Refining a minibinder against an Actinomadura CHAP domain

The binder covers a patch of loops and helices, with a little strand, on a CHAP domain-containing protein from Actinomadura. Charged and polar side chains lie there among aliphatic and aromatic ones. The 64-residue minibinder meets this surface with four strands and several loops.

Target sequence, possibly one domain of the protein: GASAQDVINLARTQVGTHEDASGNSKFNNWYIDSALGQQNAHRIGAKSASVYKGQSWCDMFVSWLGQHTGTKGMGADAYTVSHAQWFKKTGRFGQTAKPGAVVFFAWNGGGIKGIDHVGIVVKDNHDGTINTIEGNTGNAVKTKVRDTSTVAGYGYPEYR

Starting binder: MEIKPEVFKNLEELKKKYPDIKIIKSKKGSKSTRYLVTFEGKEYSLLANKSGMVIAPERIDDDD

A model of the two together, with the target as the first chain:
């Protein structure tokens, strides 16, 4: 299986990837064409995965990382609240930052129901901040230093 | 009765199917608007895209 470092390394290669003028990214296109994206379109009652075109793609990026590294237990979902609930339901959701964890942000609080953004943890700085790699941040894949006060929680893939 | 996962043309069509739904909060972003709603004592998170199409009402689990 994949390691947390495998996911982080792949994410670093994507830094600078930018969406087009319509807000669509290569991660949207991949998700639309993927079996996982097609399954999730049907789960939300859509007739096709084309509903994901031009949508917020931060979680498509996380899903892409999991698929392209072969990470078990990453899950796949374009919708961050659903993705966090999936981690919780499978017993893999918590409050401790770890390298490779999927971090879920609720900028305005409210726990899982308030989640509006997601990324991959690179490290805990142990000063109330974490380093992350995130999709759809300034319309691109970016590294960030994020205050942990806005974190709703972390999802824990099954890393080796 | 629960709100089932479904895509609606807009929020009005969702309200036709679930007329007692209450919008608790909304937050407009660059690509979508998120809504926190209640229906029959349960909470859901909705995502509406720029065209107003409502994608995937998701029930929010209790904290327990």
């Amino acid at each position: 299986g994949a390691s947390a470092q495998d996911v982080i390394n792949l994410a670093r290669t994507q830094v600078g990837t930018h969406e087009d003028a319509s807000g669509n990214s290569k991660f949207n296109n991949w998700y639309i064409d993927s079996a996982l994206g097609q399954q999730n379109a049907h789960r939300i009652g859509a007739k096709s995965a084309s509903v994901y075109k031009g949508q917020s793609w931060c979680d498509m990026f996380v899903s892409w990382l999991g698929q392209h590294t072969g990470t078990k237990g990453m899950g796949a979902d374009a919708y961050t609240v659903s993705h966090a609930q999936w981690f919780k339901k499978t017993g893999r959701f918590g409050q401790t930052a770890k390298p490779g964890a999927v971090v879920f942000f609720a900028w305005n609080g409210g726990g899982i129901k308030g989640i509006d953004h997601v990324g991959i943890v690179v490290k805990d700085n142990h000063d109330g901040t974490i380093n992350t790699i995130e999709g759809n941040t300034g319309n691109a894949v970016k590294t960030k230093v994020r205050d942990t006060s806005t974190v709703a929680g972390y999802g824990y893939p099954e890393y080796r | 009765m629960e709100i089932k996962p479904e895509v609606f043309k807009n929020l009005e069509e969702l309200k036709k199917k679930y007329p007692d739904i209450k919008i608790i909060k909304s937050k407009k972003g660059s690509k979508s608007t998120r809504y926190l709603v209640t229906f029959e004592g349960k909470e859901y998170s909705l995502l509406a895209n720029k065209s107003g199409m409502v994608i995937a009402p998701e029930r929010i689990d209790d904290d327990d």

All structures here are predicted, and changes in binding are a computational model's judgments of those interfaces, not measurements. Each candidate is made from the baseline, the best design so far, and compared with it. Swaps are always in the binder.

Candidate 1. The swaps are Leu36 to Met, Glu43 to Asn and Asn49 to Ser. On the second and third strands, Leu36 packs against target Lys113 and Glu43 forms a salt bridge with it, while Asn49 grazes target Gln55. The candidate ranks far worse, with no reliable placement on the target. Disturbing both packing and charge around that lysine is a plausible cause, though the swaps cannot be separated.

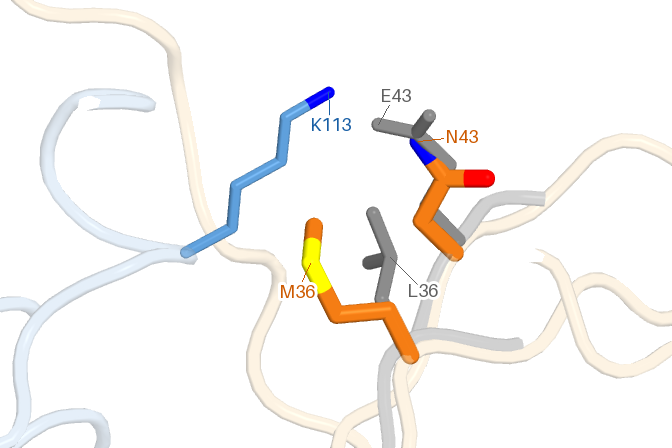
Glu43 to Asn and Leu36 to Met near target Lys113, overlaid on the earlier pose, with old side chains gray, new ones orange and target residues blue. Only one of the repeated predictions is pictured each time, with dashes for its possible hydrogen bonds; the text counts only contacts that most of the models share.

Candidate 2. This combines Pro5 to Glu, Arg34 to His, Arg59 to Gln and Asp63 to Ile. Loop residue Pro5 rests on target Ile44, and Arg34, on the second strand, lies against target Asp116. The other two only brush target Gln85 and Lys88, respectively. It ranks far worse, and its pose is uncertain. Glutamate may suit the isoleucine poorly, and the mostly neutral histidine offers the aspartate less than arginine does.

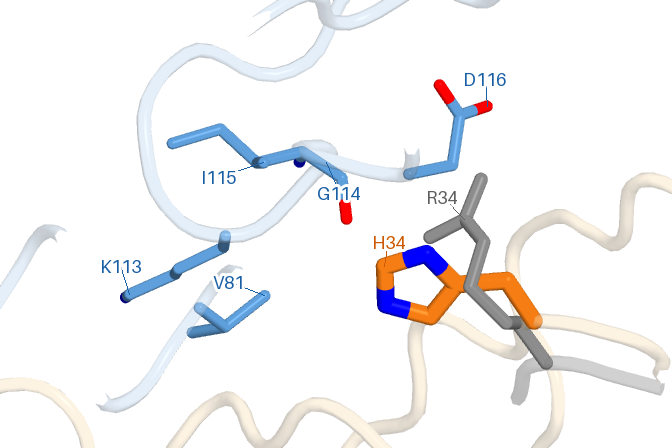
Arg34 to His beside target Val81, Lys113 and Asp116.

Candidate 3. Glu58 to Val changes a fourth-strand residue that makes a salt bridge with target Arg43 and a hydrogen bond with target Ser82. It ranks better and becomes the baseline. The valine packs against target Tyr79 and Ser82. A compact hydrophobic group beside the aromatic ring seems worth more than the polar contacts, for which water competes.

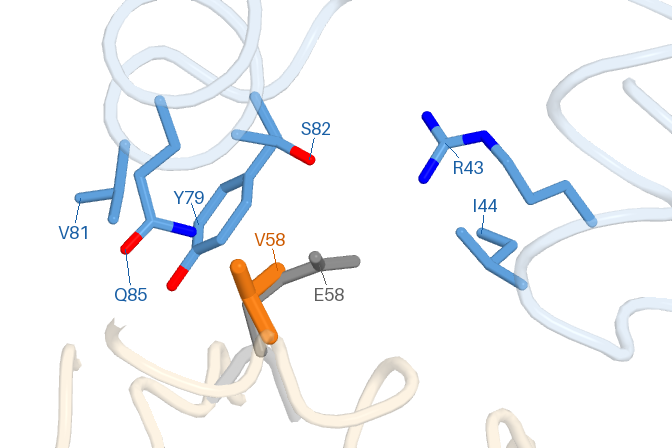
Glu58 to Val among target Arg43, Tyr79 and Ser82.

Candidate 4. Here the swaps are Pro5 to Phe, Asp20 to Gly, Arg34 to Asn and Val58 to Gln. Pro5 touches target Ile44, and Asp20 has no lasting contact. In this baseline Arg34 hydrogen-bonds to target Tyr79 and the backbone of Ile115, while Val58 meets target Tyr79 and Ser82. The result ranks far worse, without a dependable pose. Asparagine lacks arginine's reach and glutamine makes position 58 polar again, but any of the swaps could contribute.

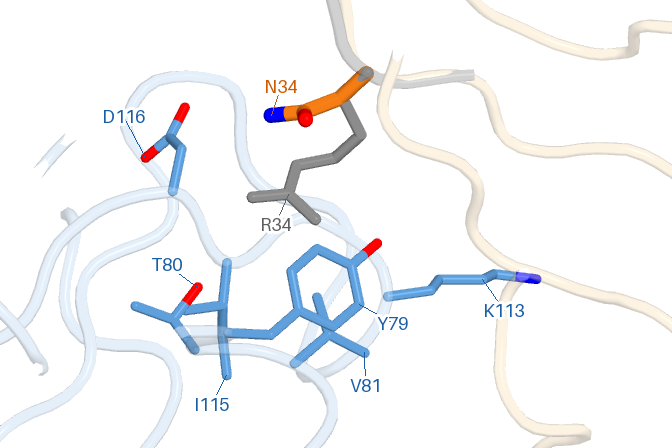
Arg34 to Asn near target Tyr79, Ile115 and Asp116, overlaid on the earlier pose.

Candidate 5. Glu43 to Gln acts alone on the residue that both packs against target Lys113 and pairs with its charge. It ranks far worse, and the model cannot settle on a complex. Glutamine keeps nearly the same shape, so the negative charge is probably what matters.

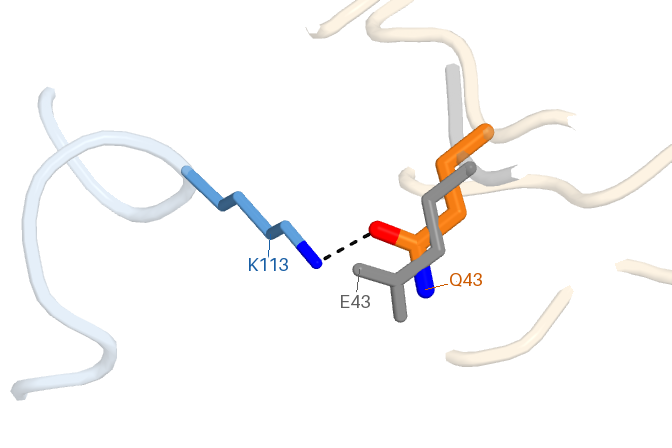
Glu43 to Gln opposite target Lys113.

Candidate 6. Ile60 to Val shortens a side chain in the final loop that leans on target Lys113. The candidate ranks far worse and has no convincing pose. The contacts do not explain so large a response to one missing carbon.

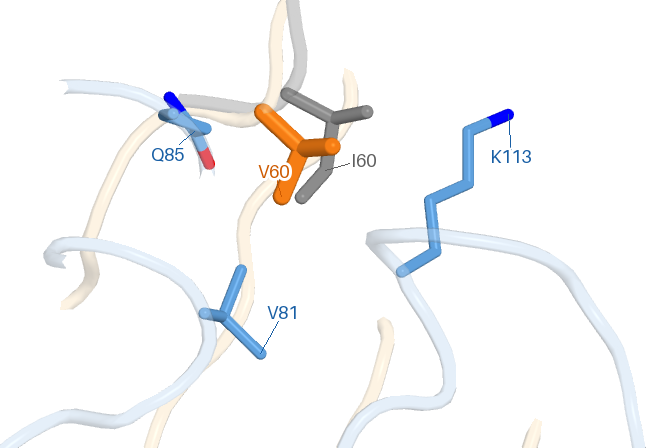
Ile60 to Val with target Val81, Gln85 and Lys113.

Candidate 7. Lys27 to Tyr, Lys31 to Glu, Val58 to Met and Asp61 to Asn come together. Lys27, on the first strand, pairs with target Asp116. Loop residue Lys31 forms a salt bridge with target Glu19, hydrogen-bonds to Asn136 and the Gly23 backbone, and packs against Gly23, Gln55 and Ser56. Val58 meets target Tyr79 and Ser82, and Asp61 pairs with target Lys89 while its backbone bonds to Gln85. The set ranks far worse, leaving the placement unresolved. Charge reversal at position 31 is a likely contributor, since it would confront the target's glutamate with another.

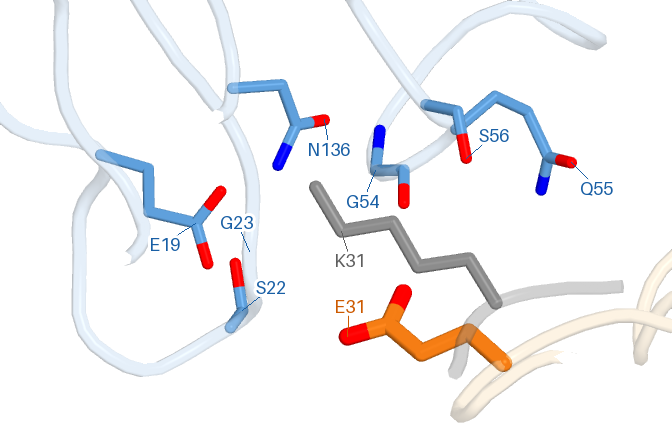
Lys31 to Glu among target Glu19, Gly23, Gln55 and Asn136, overlaid on the earlier pose.

Candidate 8. Asn49 to Thr alters a third-strand residue that only skims target Gln55. It ranks far worse, and no trustworthy complex emerges. So faint a contact offers no explanation.

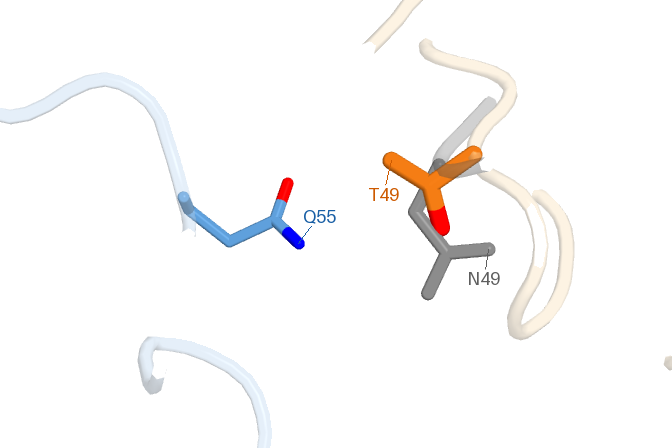
Asn49 to Thr near target Gln55, overlaid on the earlier pose.

Candidate 9. The swaps are Glu6 to Ile, Val7 to Phe and Lys27 to Arg. Glu6 makes a backbone-to-backbone hydrogen bond with target Ile44, Val7 rests on target Ala46, and Lys27 pairs with target Asp116. This ranks far worse, with the pose in doubt. Arginine preserves the charge, so suspicion falls more on the binder's opening loop, where a phenyl ring may crowd the close backbone approach.

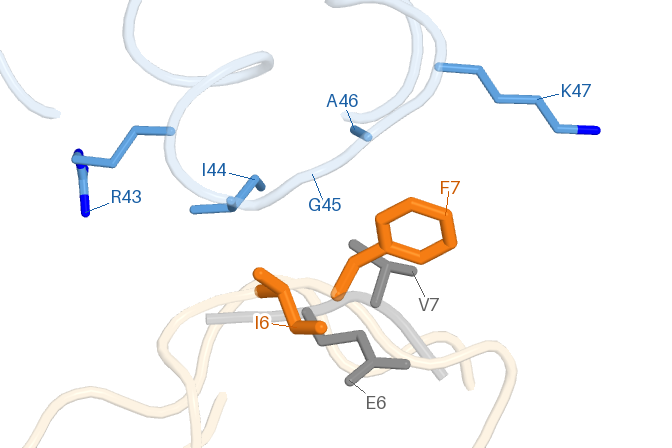
Val7 to Phe and Glu6 to Ile along target Ile44, Gly45 and Ala46.

Candidate 10. Pro5 to Lys replaces the ring that sits on target Ile44. It ranks far worse, and the binder finds no definite position. Proline supplies both a nonpolar surface and a constrained backbone, which may hold the neighbouring Glu6 ready for its hydrogen bond.

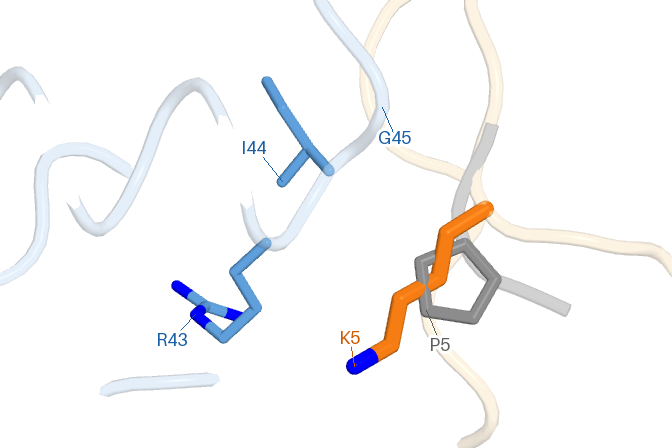
Pro5 to Lys beside target Arg43, Ile44 and Gly45.

Candidate 11. Glu43 to Gln is joined by Ser45 to Val and Ala56 to Val. Glu43 pairs with target Lys113, third-strand Ser45 packs against and hydrogen-bonds to target Tyr79, and fourth-strand Ala56 touches target Ile44. The trio ranks far worse, again without a reliable pose. The glutamine does this by itself in candidate 5, so little can be learned about the valines.

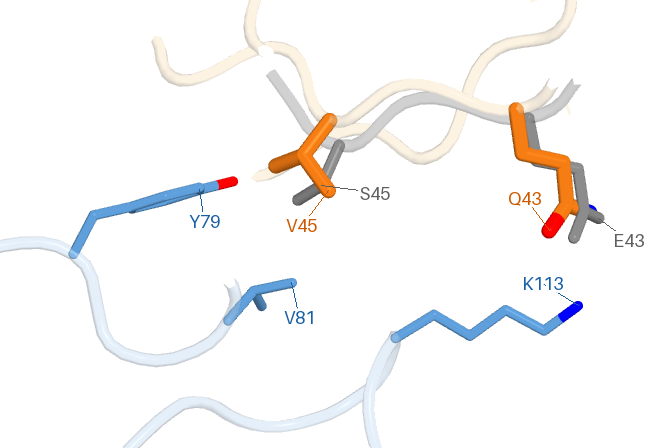
Ser45 to Val and Glu43 to Gln near target Tyr79, Val81 and Lys113, overlaid on the earlier pose.

Candidate 12. This one carries Pro5 to His, Glu43 to Gly and Asp61 to Glu. The old residues contact, in turn, target Ile44, target Lys113, and target Gln85 and Lys89. It ranks far worse and cannot be placed with confidence. Losing the proline or the charge at position 43 is probably enough, given the single swaps at those sites.

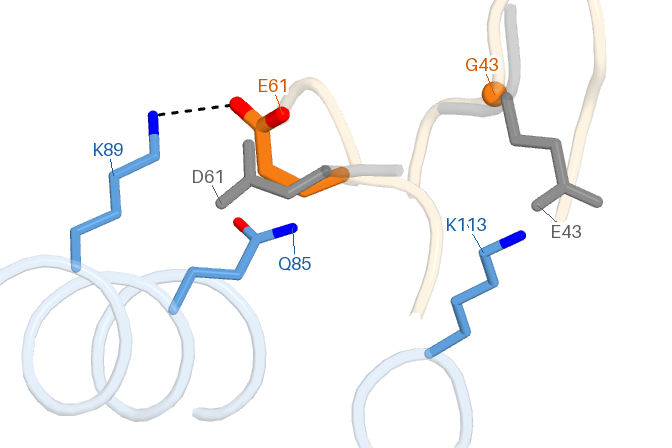
Asp61 to Glu and Glu43 to Gly with target Gln85, Lys89 and Lys113.

Candidate 13. The swaps are Glu6 to Phe, Lys31 to Phe, Arg34 to Tyr and Arg59 to Leu. Glu6 and Arg59 bond through their backbones to target Ile44 and Gln85, respectively. Lys31 reaches into the polar site around target Glu19, and Arg34 bonds to target Tyr79 and Ile115. The candidate ranks far worse, its pose undetermined. Among several possible causes, phenylalanine cannot replace the lysine's salt bridge or side-chain hydrogen bonds.

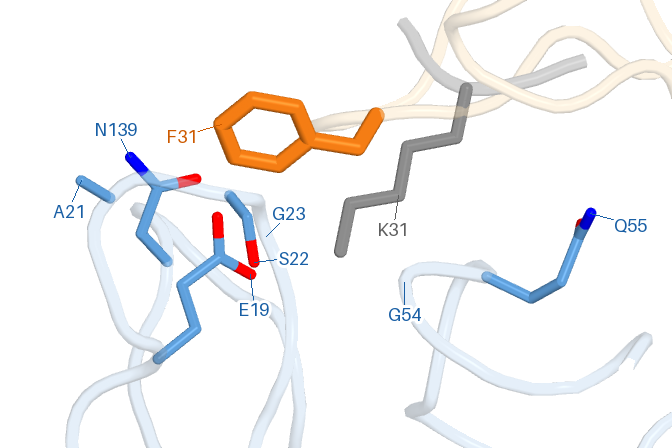
Lys31 to Phe among target Glu19, Gly23 and Gln55.

Candidate 14. Ser45 to Ala, Pro57 to Ile and Ile60 to Val are made together. Ser45 hydrogen-bonds to target Tyr79, fourth-strand Pro57 has no regular target contact, and Ile60 leans on target Lys113. This ranks better and is carried forward as the baseline. Ala45 just grazes target Val81, Ile57 stays off the target, and Val60 keeps the lysine contact. Binder Ala56 shifts from target Ile44 to Tyr79, perhaps giving that ring a more hydrophobic cover. No single swap earns the credit, but the contrast with candidate 6 suggests that Val60 depends on its context.

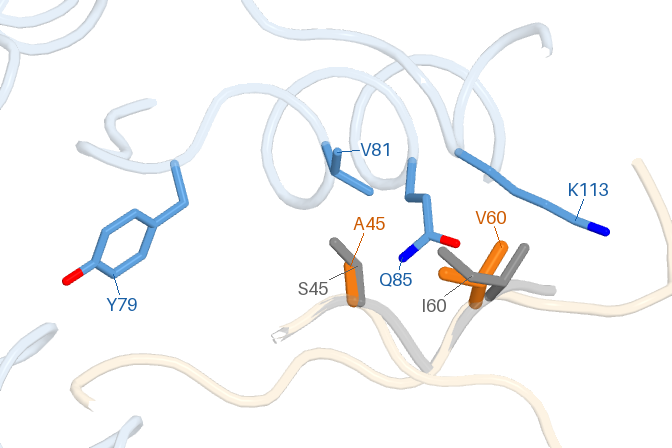
Ile60 to Val and Ser45 to Ala near target Tyr79, Val81 and Lys113.

Candidate 15. Ser32 to Leu enlarges a second-strand residue that lightly touches target Gln55. It ranks far worse. The leucine packs on target Ser56 and binder Ile55 gains contact with target Tyr79, while the backbone bond from binder Asp61 to target Gln85 disappears. These changes do not clearly account for the drop, though a bulky nonpolar group may fit poorly beside Lys31's polar site.

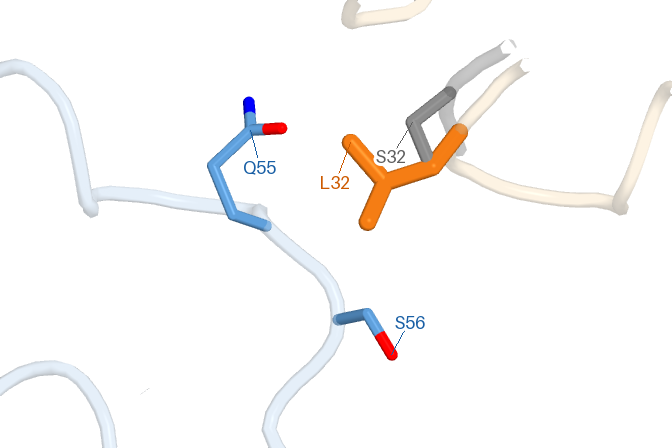
Ser32 to Leu beside target Gln55 and Ser56.

Candidate 16. The swaps are Lys27 to Tyr, Asn49 to Asp, Ser51 to Lys and Val60 to Ile. Lys27 bonds to target Asn108 and pairs with Asp116, Asn49 grazes target Gln55, Ser51 has no settled contact, and Val60 touches target Lys113. It ranks about the same, so the baseline stays. Tyr27 only brushes target Asn108, and the other swapped sites keep their contacts or lack of them. Binder Arg34 gains hydrogen bonds to the backbone of target Lys113 and Gly114, which may offset the lost salt bridge.

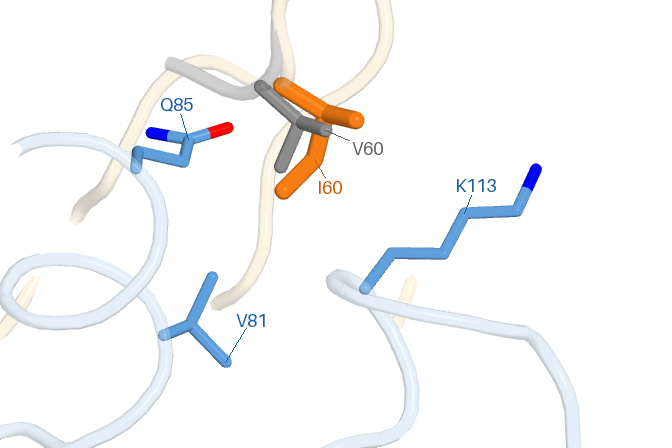
Val60 to Ile with target Val81, Gln85 and Lys113.

Candidate 17. Asn49 to Thr returns on the present baseline, where the asparagine still skims target Gln55. This time it ranks better and becomes the baseline. Threonine makes the same faint contact, and binder Asp61 loses its backbone bond to target Gln85, so the contacts do not explain the gain. Threonine generally suits strands, but candidate 8 shows that any benefit depends on the surrounding sequence.

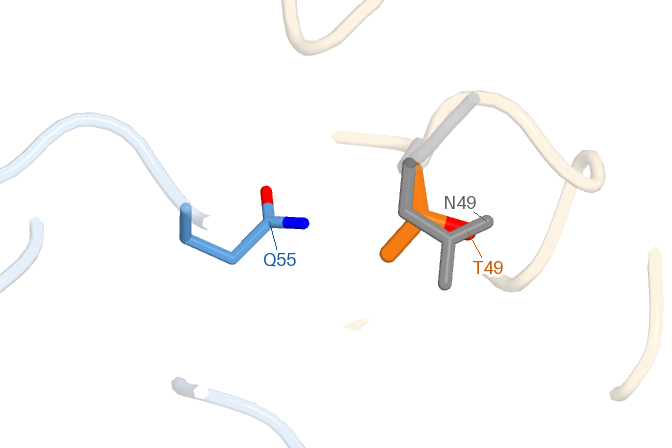
Asn49 to Thr next to target Gln55.

Candidate 18. This combines Glu6 to Tyr, Val7 to Asn, Ser32 to Asp and Val60 to Trp. Glu6 and Val7 lie along target Ile44 and Ala46, Ser32 brushes target Gln55, and Val60 rests on target Lys113. It ranks far worse, with no credible pose. Asparagine removes a nonpolar contact and tryptophan may be too large beside the lysine, though neither is tested alone.

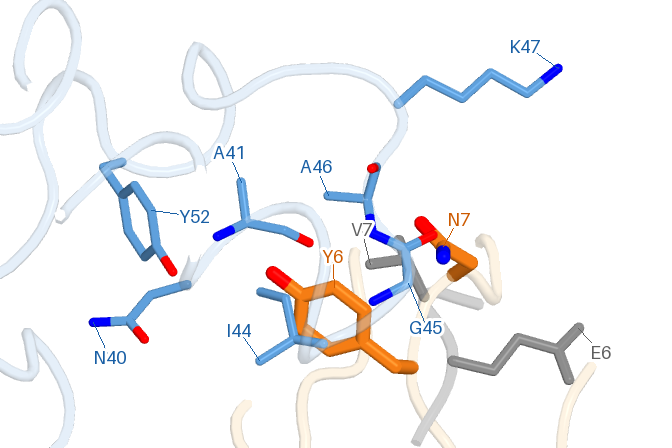
Val7 to Asn and Glu6 to Tyr near target Ile44 and Ala46, overlaid on the earlier pose.

Candidate 19. The swaps are Lys25 to Phe, Ser26 to Thr, Leu36 to Ile and Asp62 to Glu. Only Leu36 has a steady target contact, with Lys113. The candidate ranks better and takes over as the baseline. Ile36 keeps that packing, and the other three remain off the target. Binder Lys27 now packs on target Asn108 and binder Asp63 on target Ile112, while Val58 leaves target Ser82. Phenylalanine, threonine and isoleucine all favor strands and may together steady the binder's sheet.

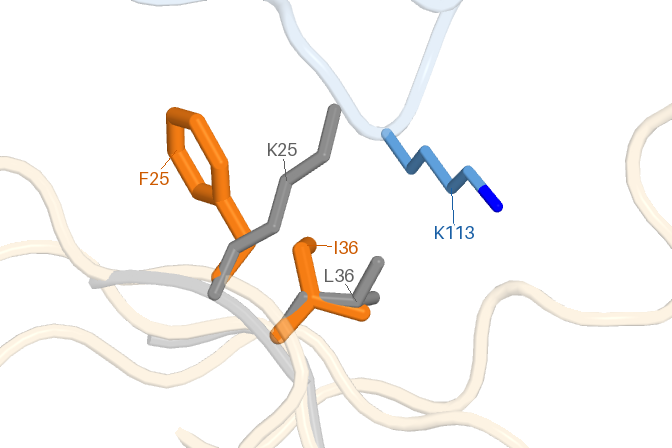
Leu36 to Ile and Lys25 to Phe, with target Lys113.

Candidate 19 is the best design overall, carrying the swaps from candidates 3, 14, 17 and 19. It ranks far better than the start, and its interface is predicted with confidence.

Final binder: MEIKPEVFKNLEELKKKYPDIKIIFTKKGSKSTRYIVTFEGKEYALLATKSGMVIAIVRVDEDD

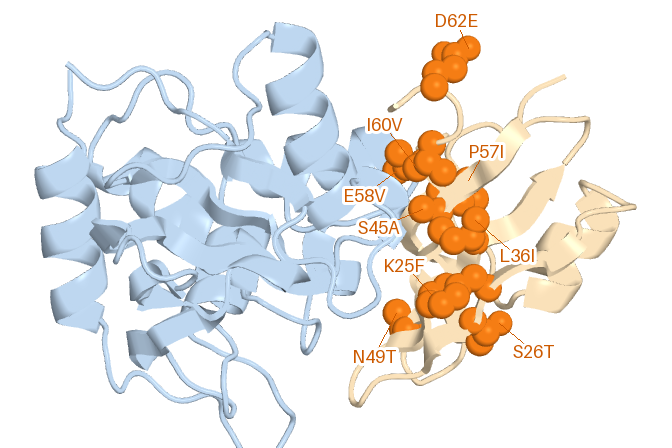
The final complex, with the target pale blue, the binder pale orange and side chains that differ from the start as orange spheres.

The predictions favor a binder that meets target Lys113 with a negative charge at position 43 and branched aliphatic side chains at 36 and 60. Target Tyr79 is best covered by modest hydrophobic groups, here Leu47, Ala56 and Val58. At the target's Ile44 and Ala46, the preference is for Pro5, a backbone hydrogen bond from position 6 and a small nonpolar residue at 7.

The target's acidic sites are matched by binder Lys31 at Glu19 and by Arg34 and Lys27 at Asp116, although Lys27 is replaceable in one combination and evidence for the other two comes only from grouped swaps. Binder Thr49 and Ile55 rest on target Gln55, while Arg59 and Asp63 hold the helix around target Gln85.

The changes to avoid, by these predictions, are neutralizing Glu43, replacing Pro5 and putting leucine at position 32. Large aromatics at 6, 7, 31, 34 or 60 also appear only in candidates that rank far worse. Even conservative swaps at 49 and 60 need judging in the full sequence, because their predicted effect on binding changes with the rest of the binder.